Designing a minibinder for pyridoxamine 5'-phosphate oxidase

The target is pyridoxamine 5'-phosphate oxidase from Alphaproteobacteria, possibly a single domain of it.

Target sequence: MEKSEHASLNRQRDRLLAQKTILISARGSSDQPEMGVTPFIRNNDGLFIYPSRLSAHVRAVLARGEGQFLLIEDEQTAQNIWARVRLKFDADITEIDRGDASFGPLCDEFATAHGPTMGLIRDFTDFHMLRLRPRHGVLVTGFARAYRVEGADFTITEHLKNS

Starting minibinder sequence: GLRRISELSDADLRRLARRYVRLHRDVADGSEIFESIFVNRVDPESIQEIAAALLDEGLSDDERVEAIVRALRRSRRIARRRLRQ

A model of the two together, with the target as the first chain:
Amino acid sequence: MEKSEHASLNRQRDRLLAQKTILISARGSSDQPEMGVTPFIRNNDGLFIYPSRLSAHVRAVLARGEGQFLLIEDEQTAQNIWARVRLKFDADITEIDRGDASFGPLCDEFATAHGPTMGLIRDFTDFHMLRLRPRHGVLVTGFARAYRVEGADFTITEHLKNS
Amino acid sequence: GLRRISELSDADLRRLARRYVRLHRDVADGSEIFESIFVNRVDPESIQEIAAALLDEGLSDDERVEAIVRALRRSRRIARRRLRQ
Repeated sequence: MEKSEHASLNRQRDRLLAQKTILISARGSSDQPEMGVTPFIRNNDGLFIYPSRLSAHVRAVLARGEGQFLLIEDEQTAQNIWARVRLKFDADITEIDRGDASFGPLCDEFATAHGPTMGLIRDFTDFHMLRLRPRHGVLVTGFARAYRVEGADFTITEHLKNS
Repeated sequence: GLRRISELSDADLRRLARRYVRLHRDVADGSEIFESIFVNRVDPESIQEIAAALLDEGLSDDERVEAIVRALRRSRRIARRRLRQ
């Protein structure tokens, strides 16, 4: 892969990771998939979400310790609705305990990124601070433009030829 | 419209409690419940009791409604006491 193409792919991936919310999917207790949306942040330590167990998709991802996640560009900015730029990945989930030294700083980052409601919900025990640990994923940037990504930095490793 | 918890009747509180149980059961997404709680200015401790009641798998829906009504009544009493000061 040429350096200029790699740089372009990294910019498209990073644009997705700069969004505010992420889609979550996990198997529920009845083996039905549960899906939802939640705010997230990204920093040097990884990806984090702070969702409530009042949502079925949150209960599912907590029960499984893993899920699939999707970041996708807005419909209005898409060049072709059939080929929206998107990043799908699987990840393990690790909970950051409220007593952990990183909990408070993460709450501050959530407040900076998503506003002052975080100051209220940071004390709500039905909310859980979760680190996502990405394993494998796919970045799609157009027709015939699908790329394997690996690990927490979403390193682009391979152009997937499917035609 | 926007209504403070201090202004709600017992019938209003029961209506809210039934709505929260229905939303939890049928929508299974907490955002609408939290929006209503914030609009009605429910105190943080009562919010947590409402969440706990909804999440308690040992309760029937009727038991959840009654637990939530108790939490909302306490929140209303707190709000009314603060208005007298």

All structures and binding outcomes here are computed predictions, and none has been measured experimentally.

What does F38A do to the binder's second helix, where Phe38 rests against the target's Leu120?

Prediction: This variant is expected to reduce affinity greatly, and no reliable bound arrangement emerges. Alanine probably cannot reach the nonpolar surface that the phenyl ring covers. The starting design remains the parent sequence.

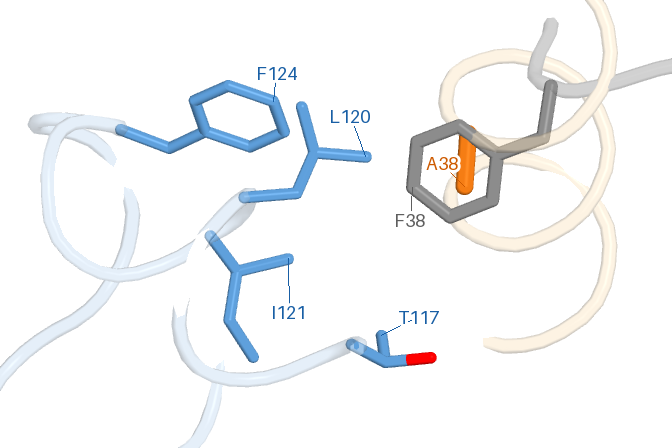
F38A is shown near the target's Thr117, Leu120, Ile121 and Phe124, with the old side chain gray, the new one orange and target residues blue. Here and below, any dashes link polar atoms that lie close in one sampled model; the discussion ignores those that don't recur across predictions.

Ala51, in the binder's third helix, touches the target's Leu54 and Asp126. How does A51R fare?

Prediction: A large reduction in affinity is expected, with no dependable placement of the binder. Although arginine could in principle pair with aspartate, the space probably suits only a small side chain. The replacement is dropped.

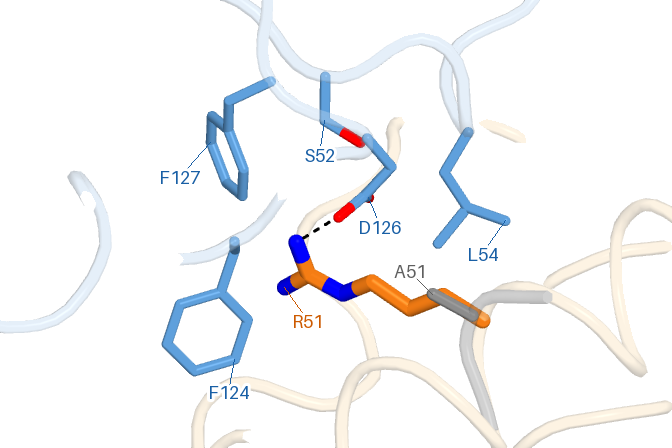
A51R is shown with the target's Ser52, Leu54, Phe124, Asp126 and Phe127.

What about Q48E? Gln48, in the binder's third helix, lies against the target's Phe124 and hydrogen bonds to Asp126 and to both the side chain and backbone of Thr125.

Prediction: Affinity is expected to fall sharply, and the complex becomes uncertain. Glutamate has nearly the same shape, but it lacks the amide's hydrogen bond donor and would bring a negative charge close to the target's Asp126. Gln48 stays.

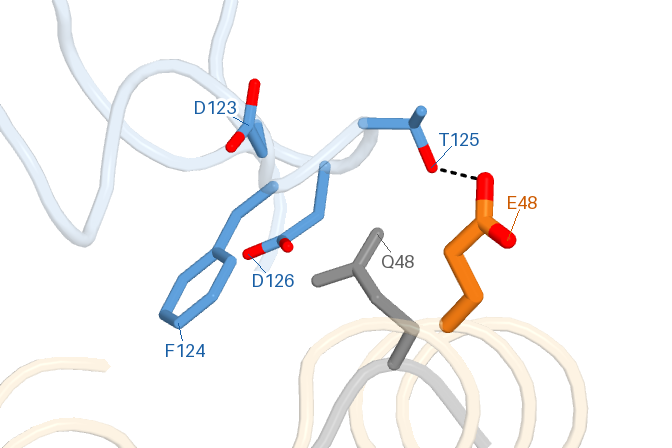
Q48E appears beside the target's Asp123, Phe124, Thr125 and Asp126.

His24, in the binder's first helix, leans on the target's Leu54. What follows from H24F?

Prediction: The replacement is expected to enhance affinity. Phe24 keeps the contact with the target's Leu54 and also reaches Arg59. A nonpolar ring is probably a better partner for leucine, and it can lie along an arginine side chain as well. This variant becomes the parent sequence.

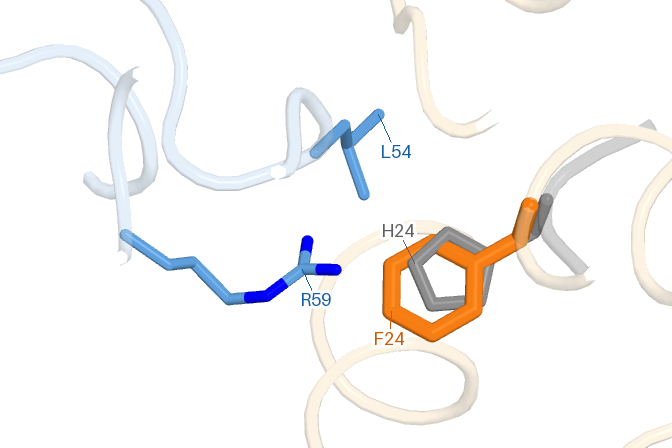
H24F is shown with the target's Leu54 and Arg59.

The binder has its own Leu54, in the third helix, which meets the target's Leu54. What is the effect of L54E in the binder?

Prediction: This is expected to reduce affinity severely, leaving no trustworthy binding mode. The likely cost is burying a charged carboxylate where two greasy side chains meet. The binder keeps its leucine.

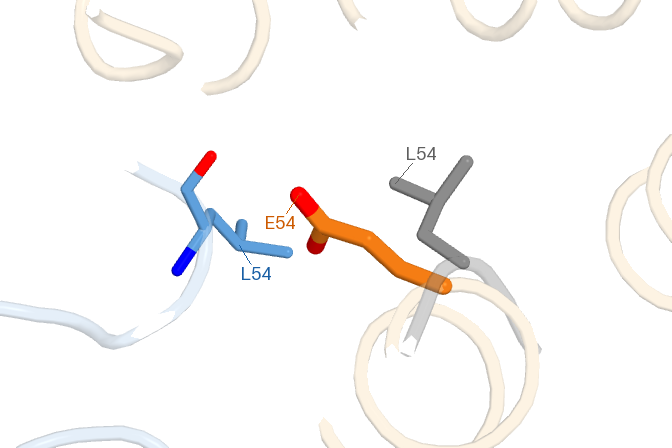
L54E is overlaid on the parent's pose, next to the target's Leu54.

How do F24W and P44F behave together? The binder's Phe24 contacts the target's Leu54 and Arg59, while Pro44, in the third helix, contacts the target's Leu120.

Prediction: The pair is expected to reduce affinity greatly, and the binder cannot be placed with confidence. Both replacements add bulk and may crowd the interface, but their effects cannot be separated. Neither is kept.

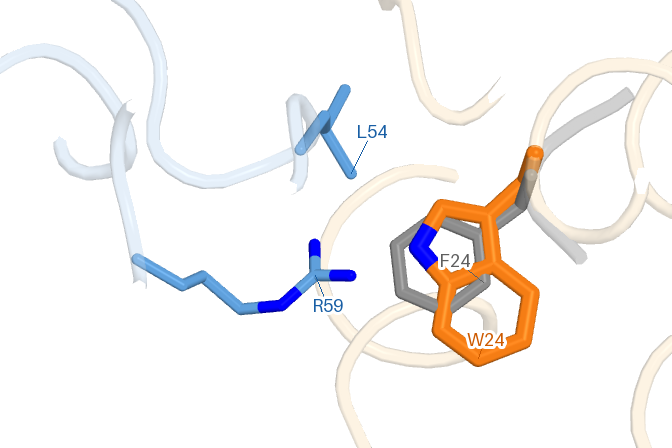
F24W, one of the two replacements, is shown with the target's Leu54 and Arg59.

Phe34, in the binder's second helix, sits among the target's Leu54, Phe124 and Phe127. What happens with F34Y?

Prediction: A large enhancement of affinity is expected. Tyr34 retains those contacts and now both touches and hydrogen bonds to the target's Asp126. Nearby, the binder's Ile33 gains contact with the target's Leu54, and Ala51 loses contact with Asp126. The ring probably satisfies the nonpolar pocket while the hydroxyl serves the carboxylate at its edge. This is the new parent sequence.

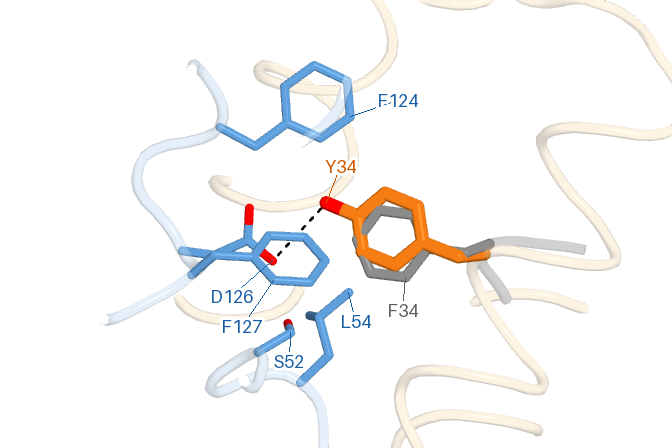
F34Y is shown among the target's Ser52, Leu54, Phe124, Asp126 and Phe127.

What comes of combining A28I with Q48V? Ala28, in a binder loop, touches the target's Ala56 and shares a backbone hydrogen bond with it, while Gln48 engages the target's Phe124, Thr125 and Asp126.

Prediction: Affinity is expected to drop steeply. Ile28 keeps the backbone bond but no longer nestles against Ala56. Val48 still touches Phe124 but cannot make glutamine's hydrogen bonds. Among other shifts, the binder's Asp29 gains a hydrogen bond to the target's Ser55, and Pro44 loses a contact with the target's Phe124. Losing glutamine's bonds is a plausible cause, though either replacement could contribute. Both are discarded.

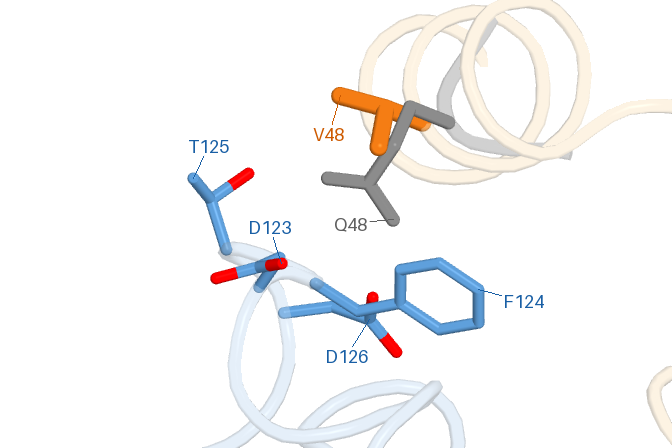
Q48V is shown with the target's Asp123, Phe124, Thr125 and Asp126.

Ile78, in the binder's fourth helix, has no lasting contact with the target. Where does I78V lead?

Prediction: Affinity is expected to stay about the same. Val78 is also away from the interface, and the helix apparently tolerates a slightly smaller side chain. The parent sequence is unchanged.

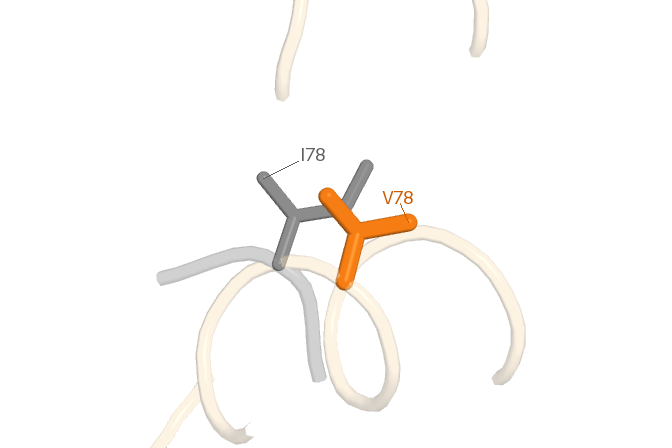
I78V is shown with no target residue close enough to draw.

What is the result of F24W with A28V? The binder's Phe24 lies against the target's Leu54 and Arg59, and Ala28 touches and bonds to the target's Ala56.

Prediction: This variant is expected to reduce affinity substantially. Trp24 and Val28 keep the same partners and the backbone bond, so the contacts do not explain the loss. The larger ring or the branched loop residue may fit with strain, but neither is tested alone. The parent sequence stands.

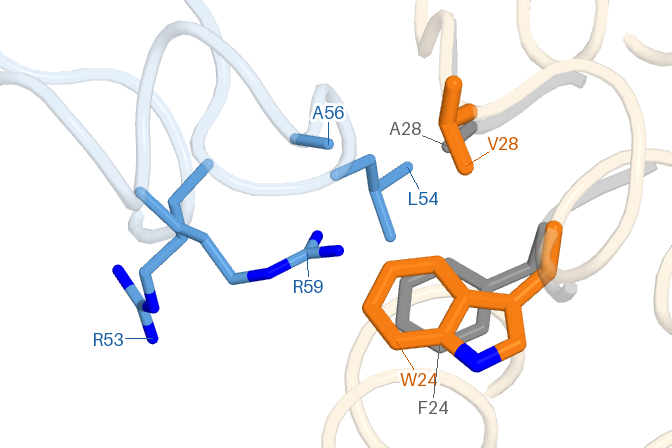
F24W and A28V appear with the target's Arg53, Leu54, Ala56 and Arg59.

How does the binder respond to N40R, given that Asn40, in its second helix, makes no persistent target contact?

Prediction: Little change in affinity is expected. Arg40 finds no steady partner either, so the added charge probably has little to act on. The binder's Ala51 regains contact with the target's Asp126, and Ile33 loses the target's Leu54. The replacement is not carried forward.

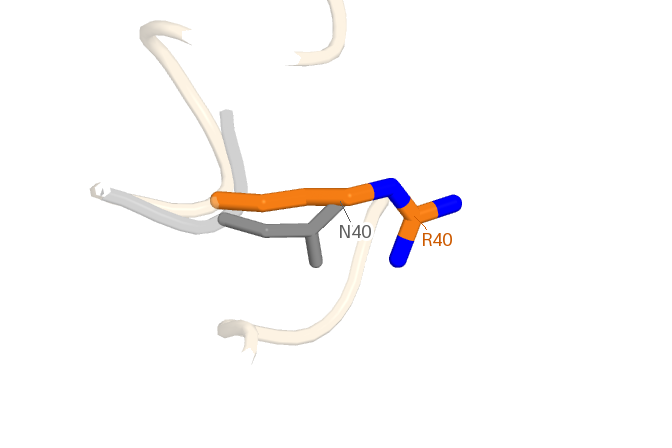
N40R is shown without target residues, as none is near enough.

What does A28Q do in the binder loop, where Ala28 touches the target's Ala56 and bonds to its backbone?

Prediction: The expected affinity is essentially unchanged. Gln28 preserves both interactions, and the binder's Ala51 again touches the target's Asp126. Length alone thus seems no obstacle at position 28, perhaps because glutamine is flexible and unbranched near the backbone. The parent sequence keeps Ala28.

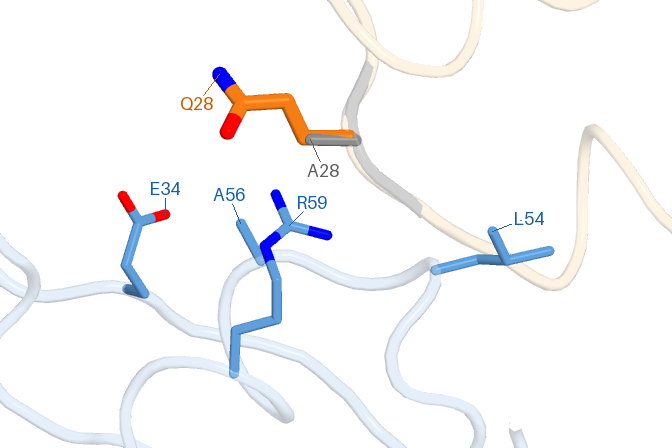
A28Q is shown near the target's Glu34, Leu54, Ala56 and Arg59.

And A28G together with I37M? The binder's Ala28 touches and bonds to the target's Ala56, whereas Ile37, in the second helix, has no regular target contact.

Prediction: Together they are expected to enhance affinity. Gly28 keeps only the backbone bond, and Met37 makes no steady target contact. The binder's Phe38 now reaches the target's Thr117 and Ala51 touches Asp126, while Ile33 loses the target's Leu54. Glycine may ease the loop's geometry, or methionine may adjust how the helix sits, so the credit cannot be assigned. Both enter the parent sequence.

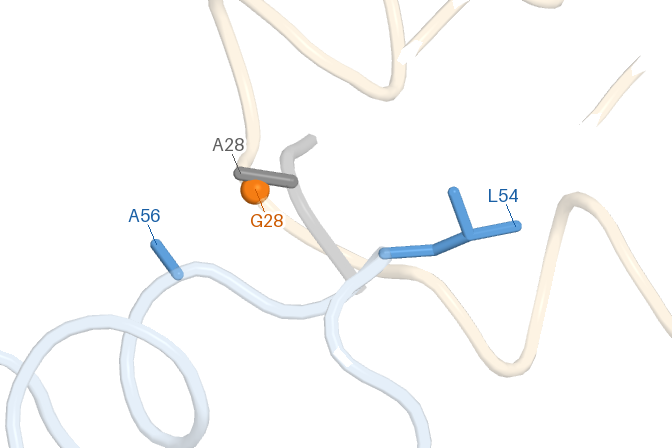
A28G is shown with the target's Leu54 and Ala56.

Pro44, in the binder's third helix, rests on the target's Leu120 and Phe124. What does P44G bring?

Prediction: Affinity is expected to hold roughly steady. Gly44 only grazes Phe124, which suggests that the proline's contacts contribute little. The parent sequence retains Pro44.

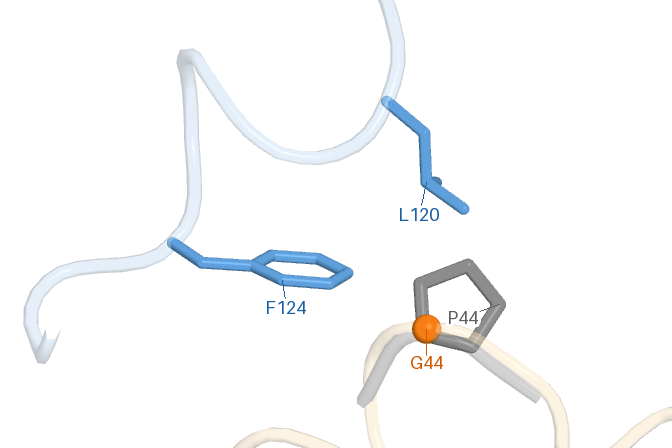
P44G appears beside the target's Leu120 and Phe124.

How do F24A and I33L fare as a pair? The binder's Phe24 covers the target's Leu54 and Arg59, and Ile33, in the second helix, just brushes that same leucine.

Prediction: The pair is expected to reduce affinity. Ala24 loses steady contact with the target, while Leu33 settles against the target's Leu54. The closer leucine probably fails to make up for the missing ring, although the two effects are not isolated. Neither replacement is adopted.

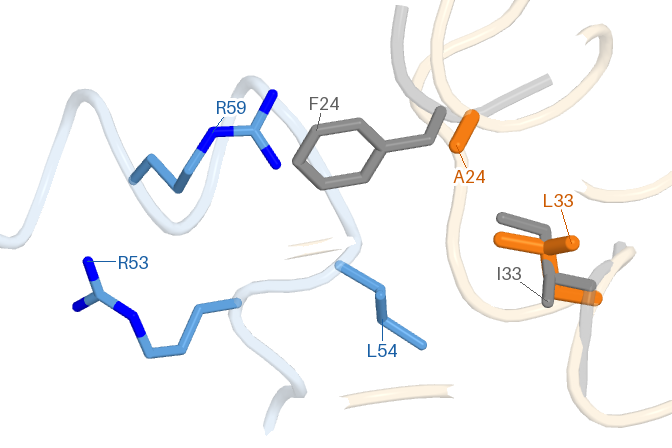
F24A and I33L are shown with the target's Arg53, Leu54 and Arg59.

What is the effect of Y34H, where the binder's Tyr34 contacts the target's Leu54, Phe124, Asp126 and Phe127 and hydrogen bonds to Asp126?

Prediction: A reduction in affinity is expected. His34 still bonds to Asp126 and touches Leu54 and Phe127, but it no longer fits against Phe124 or Asp126. The binder's Phe38 shifts from the target's Thr117 to Phe124, and Gln48 loses its bond to Asp126. The smaller, more polar ring probably fills the pocket less well. Tyr34 remains.

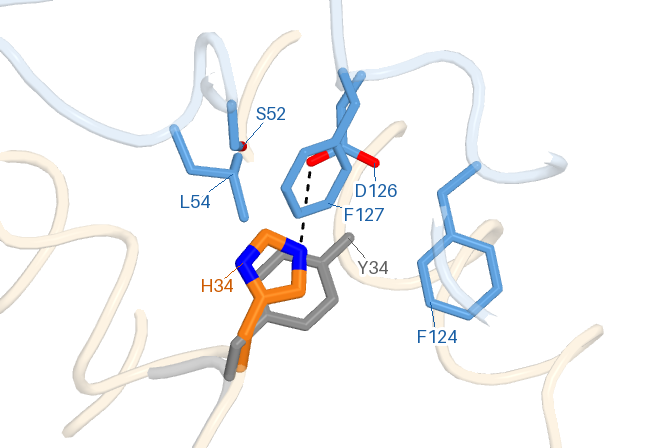
Y34H is shown among the target's Ser52, Leu54, Phe124, Asp126 and Phe127.

The binder's Gly28 holds the target's Ala56 through a backbone hydrogen bond. What follows from G28I?

Prediction: This replacement is expected to reduce affinity greatly. Ile28 touches Ala56, but the backbone bond is gone. Branching next to the backbone may strain the loop, which would fit the poor showing of the earlier variants with isoleucine or valine here, even though those keep the bond. Gly28 stays.

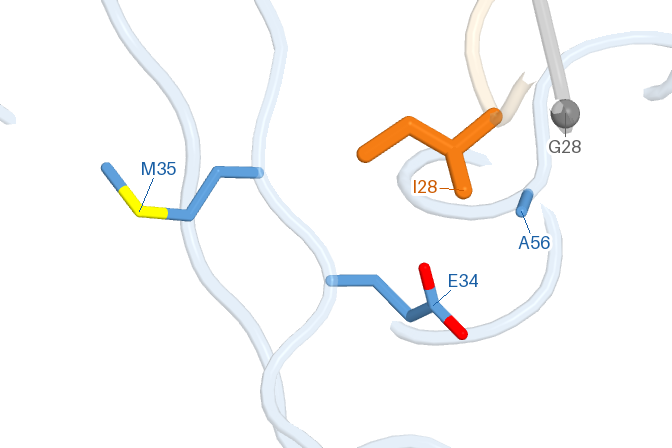
G28I is shown near the target's Glu34, Met35 and Ala56.

What does Y34F do, when the binder's Tyr34 sits against the target's Leu54, Phe124 and Phe127 and both touches and bonds to Asp126?

Prediction: Affinity is expected to fall markedly. Phe34 keeps the nonpolar contacts and adds the target's Ser52, but it loses Asp126, as does the binder's Ala51. Since only the hydroxyl is removed, its hydrogen bond is the likely source of tyrosine's advantage. The parent sequence is retained.

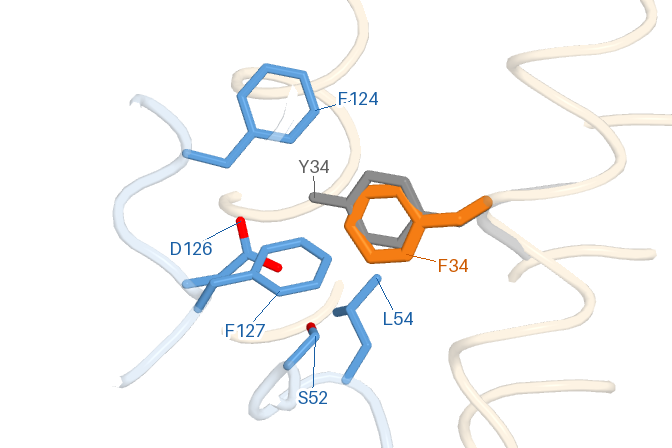
Y34F appears with the target's Ser52, Leu54, Phe124, Asp126 and Phe127.

The best design overall carries H24F, A28G, F34Y and I37M. It has a confidently modelled interface and is expected to enhance affinity greatly over the starting design.

Final sequence: GLRRISELSDADLRRLARRYVRLFRDVGDGSEIYESMFVNRVDPESIQEIAAALLDEGLSDDERVEAIVRALRRSRRIARRRLRQ

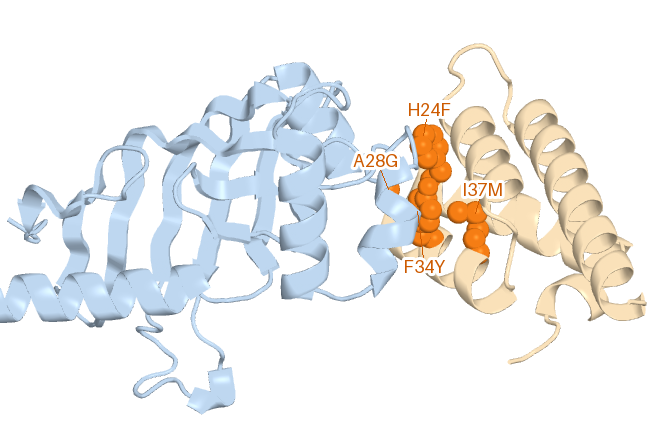
The final complex is shown with the target pale blue, the binder pale orange and the side chains that differ from the start as orange spheres.

What does this target want from a binder? The predictions favor nonpolar cover for the target's Leu54, Leu120, Phe124 and Phe127, with well-placed hydrogen bonds at the edges. Around the target's Leu54, that means phenylalanine at binder position 24, a small residue such as alanine at 51 and leucine at 54. The binder's Leu55, never varied, adds contact with the target's Arg53 and Leu54, and Ile47, also untested, meets Phe124. Position 38 favors phenylalanine over alanine against the target's Thr117 and Leu120.

Tyrosine is the preferred residue at binder position 34, where it combines a full aromatic ring with a hydrogen bond to the target's Asp126. Glutamine at 48 serves the target's Thr125 and Asp126. The binder's Gly28 and Gly30 use their backbones to bond to the target's Ala56 and Ser55, respectively, and alanine or glutamine also appears workable at 28. Binder positions 40, 44 and 78 tolerate arginine, glycine and valine, in that order, without a predicted gain.

The predictions argue against glutamate at binder positions 48 and 54, arginine at 51, isoleucine at 28, and giving up either the ring size or the hydroxyl of Tyr34. Tryptophan or alanine at 24, valine at 28 or 48, and phenylalanine at 44 also call for caution, though each appears only alongside another replacement.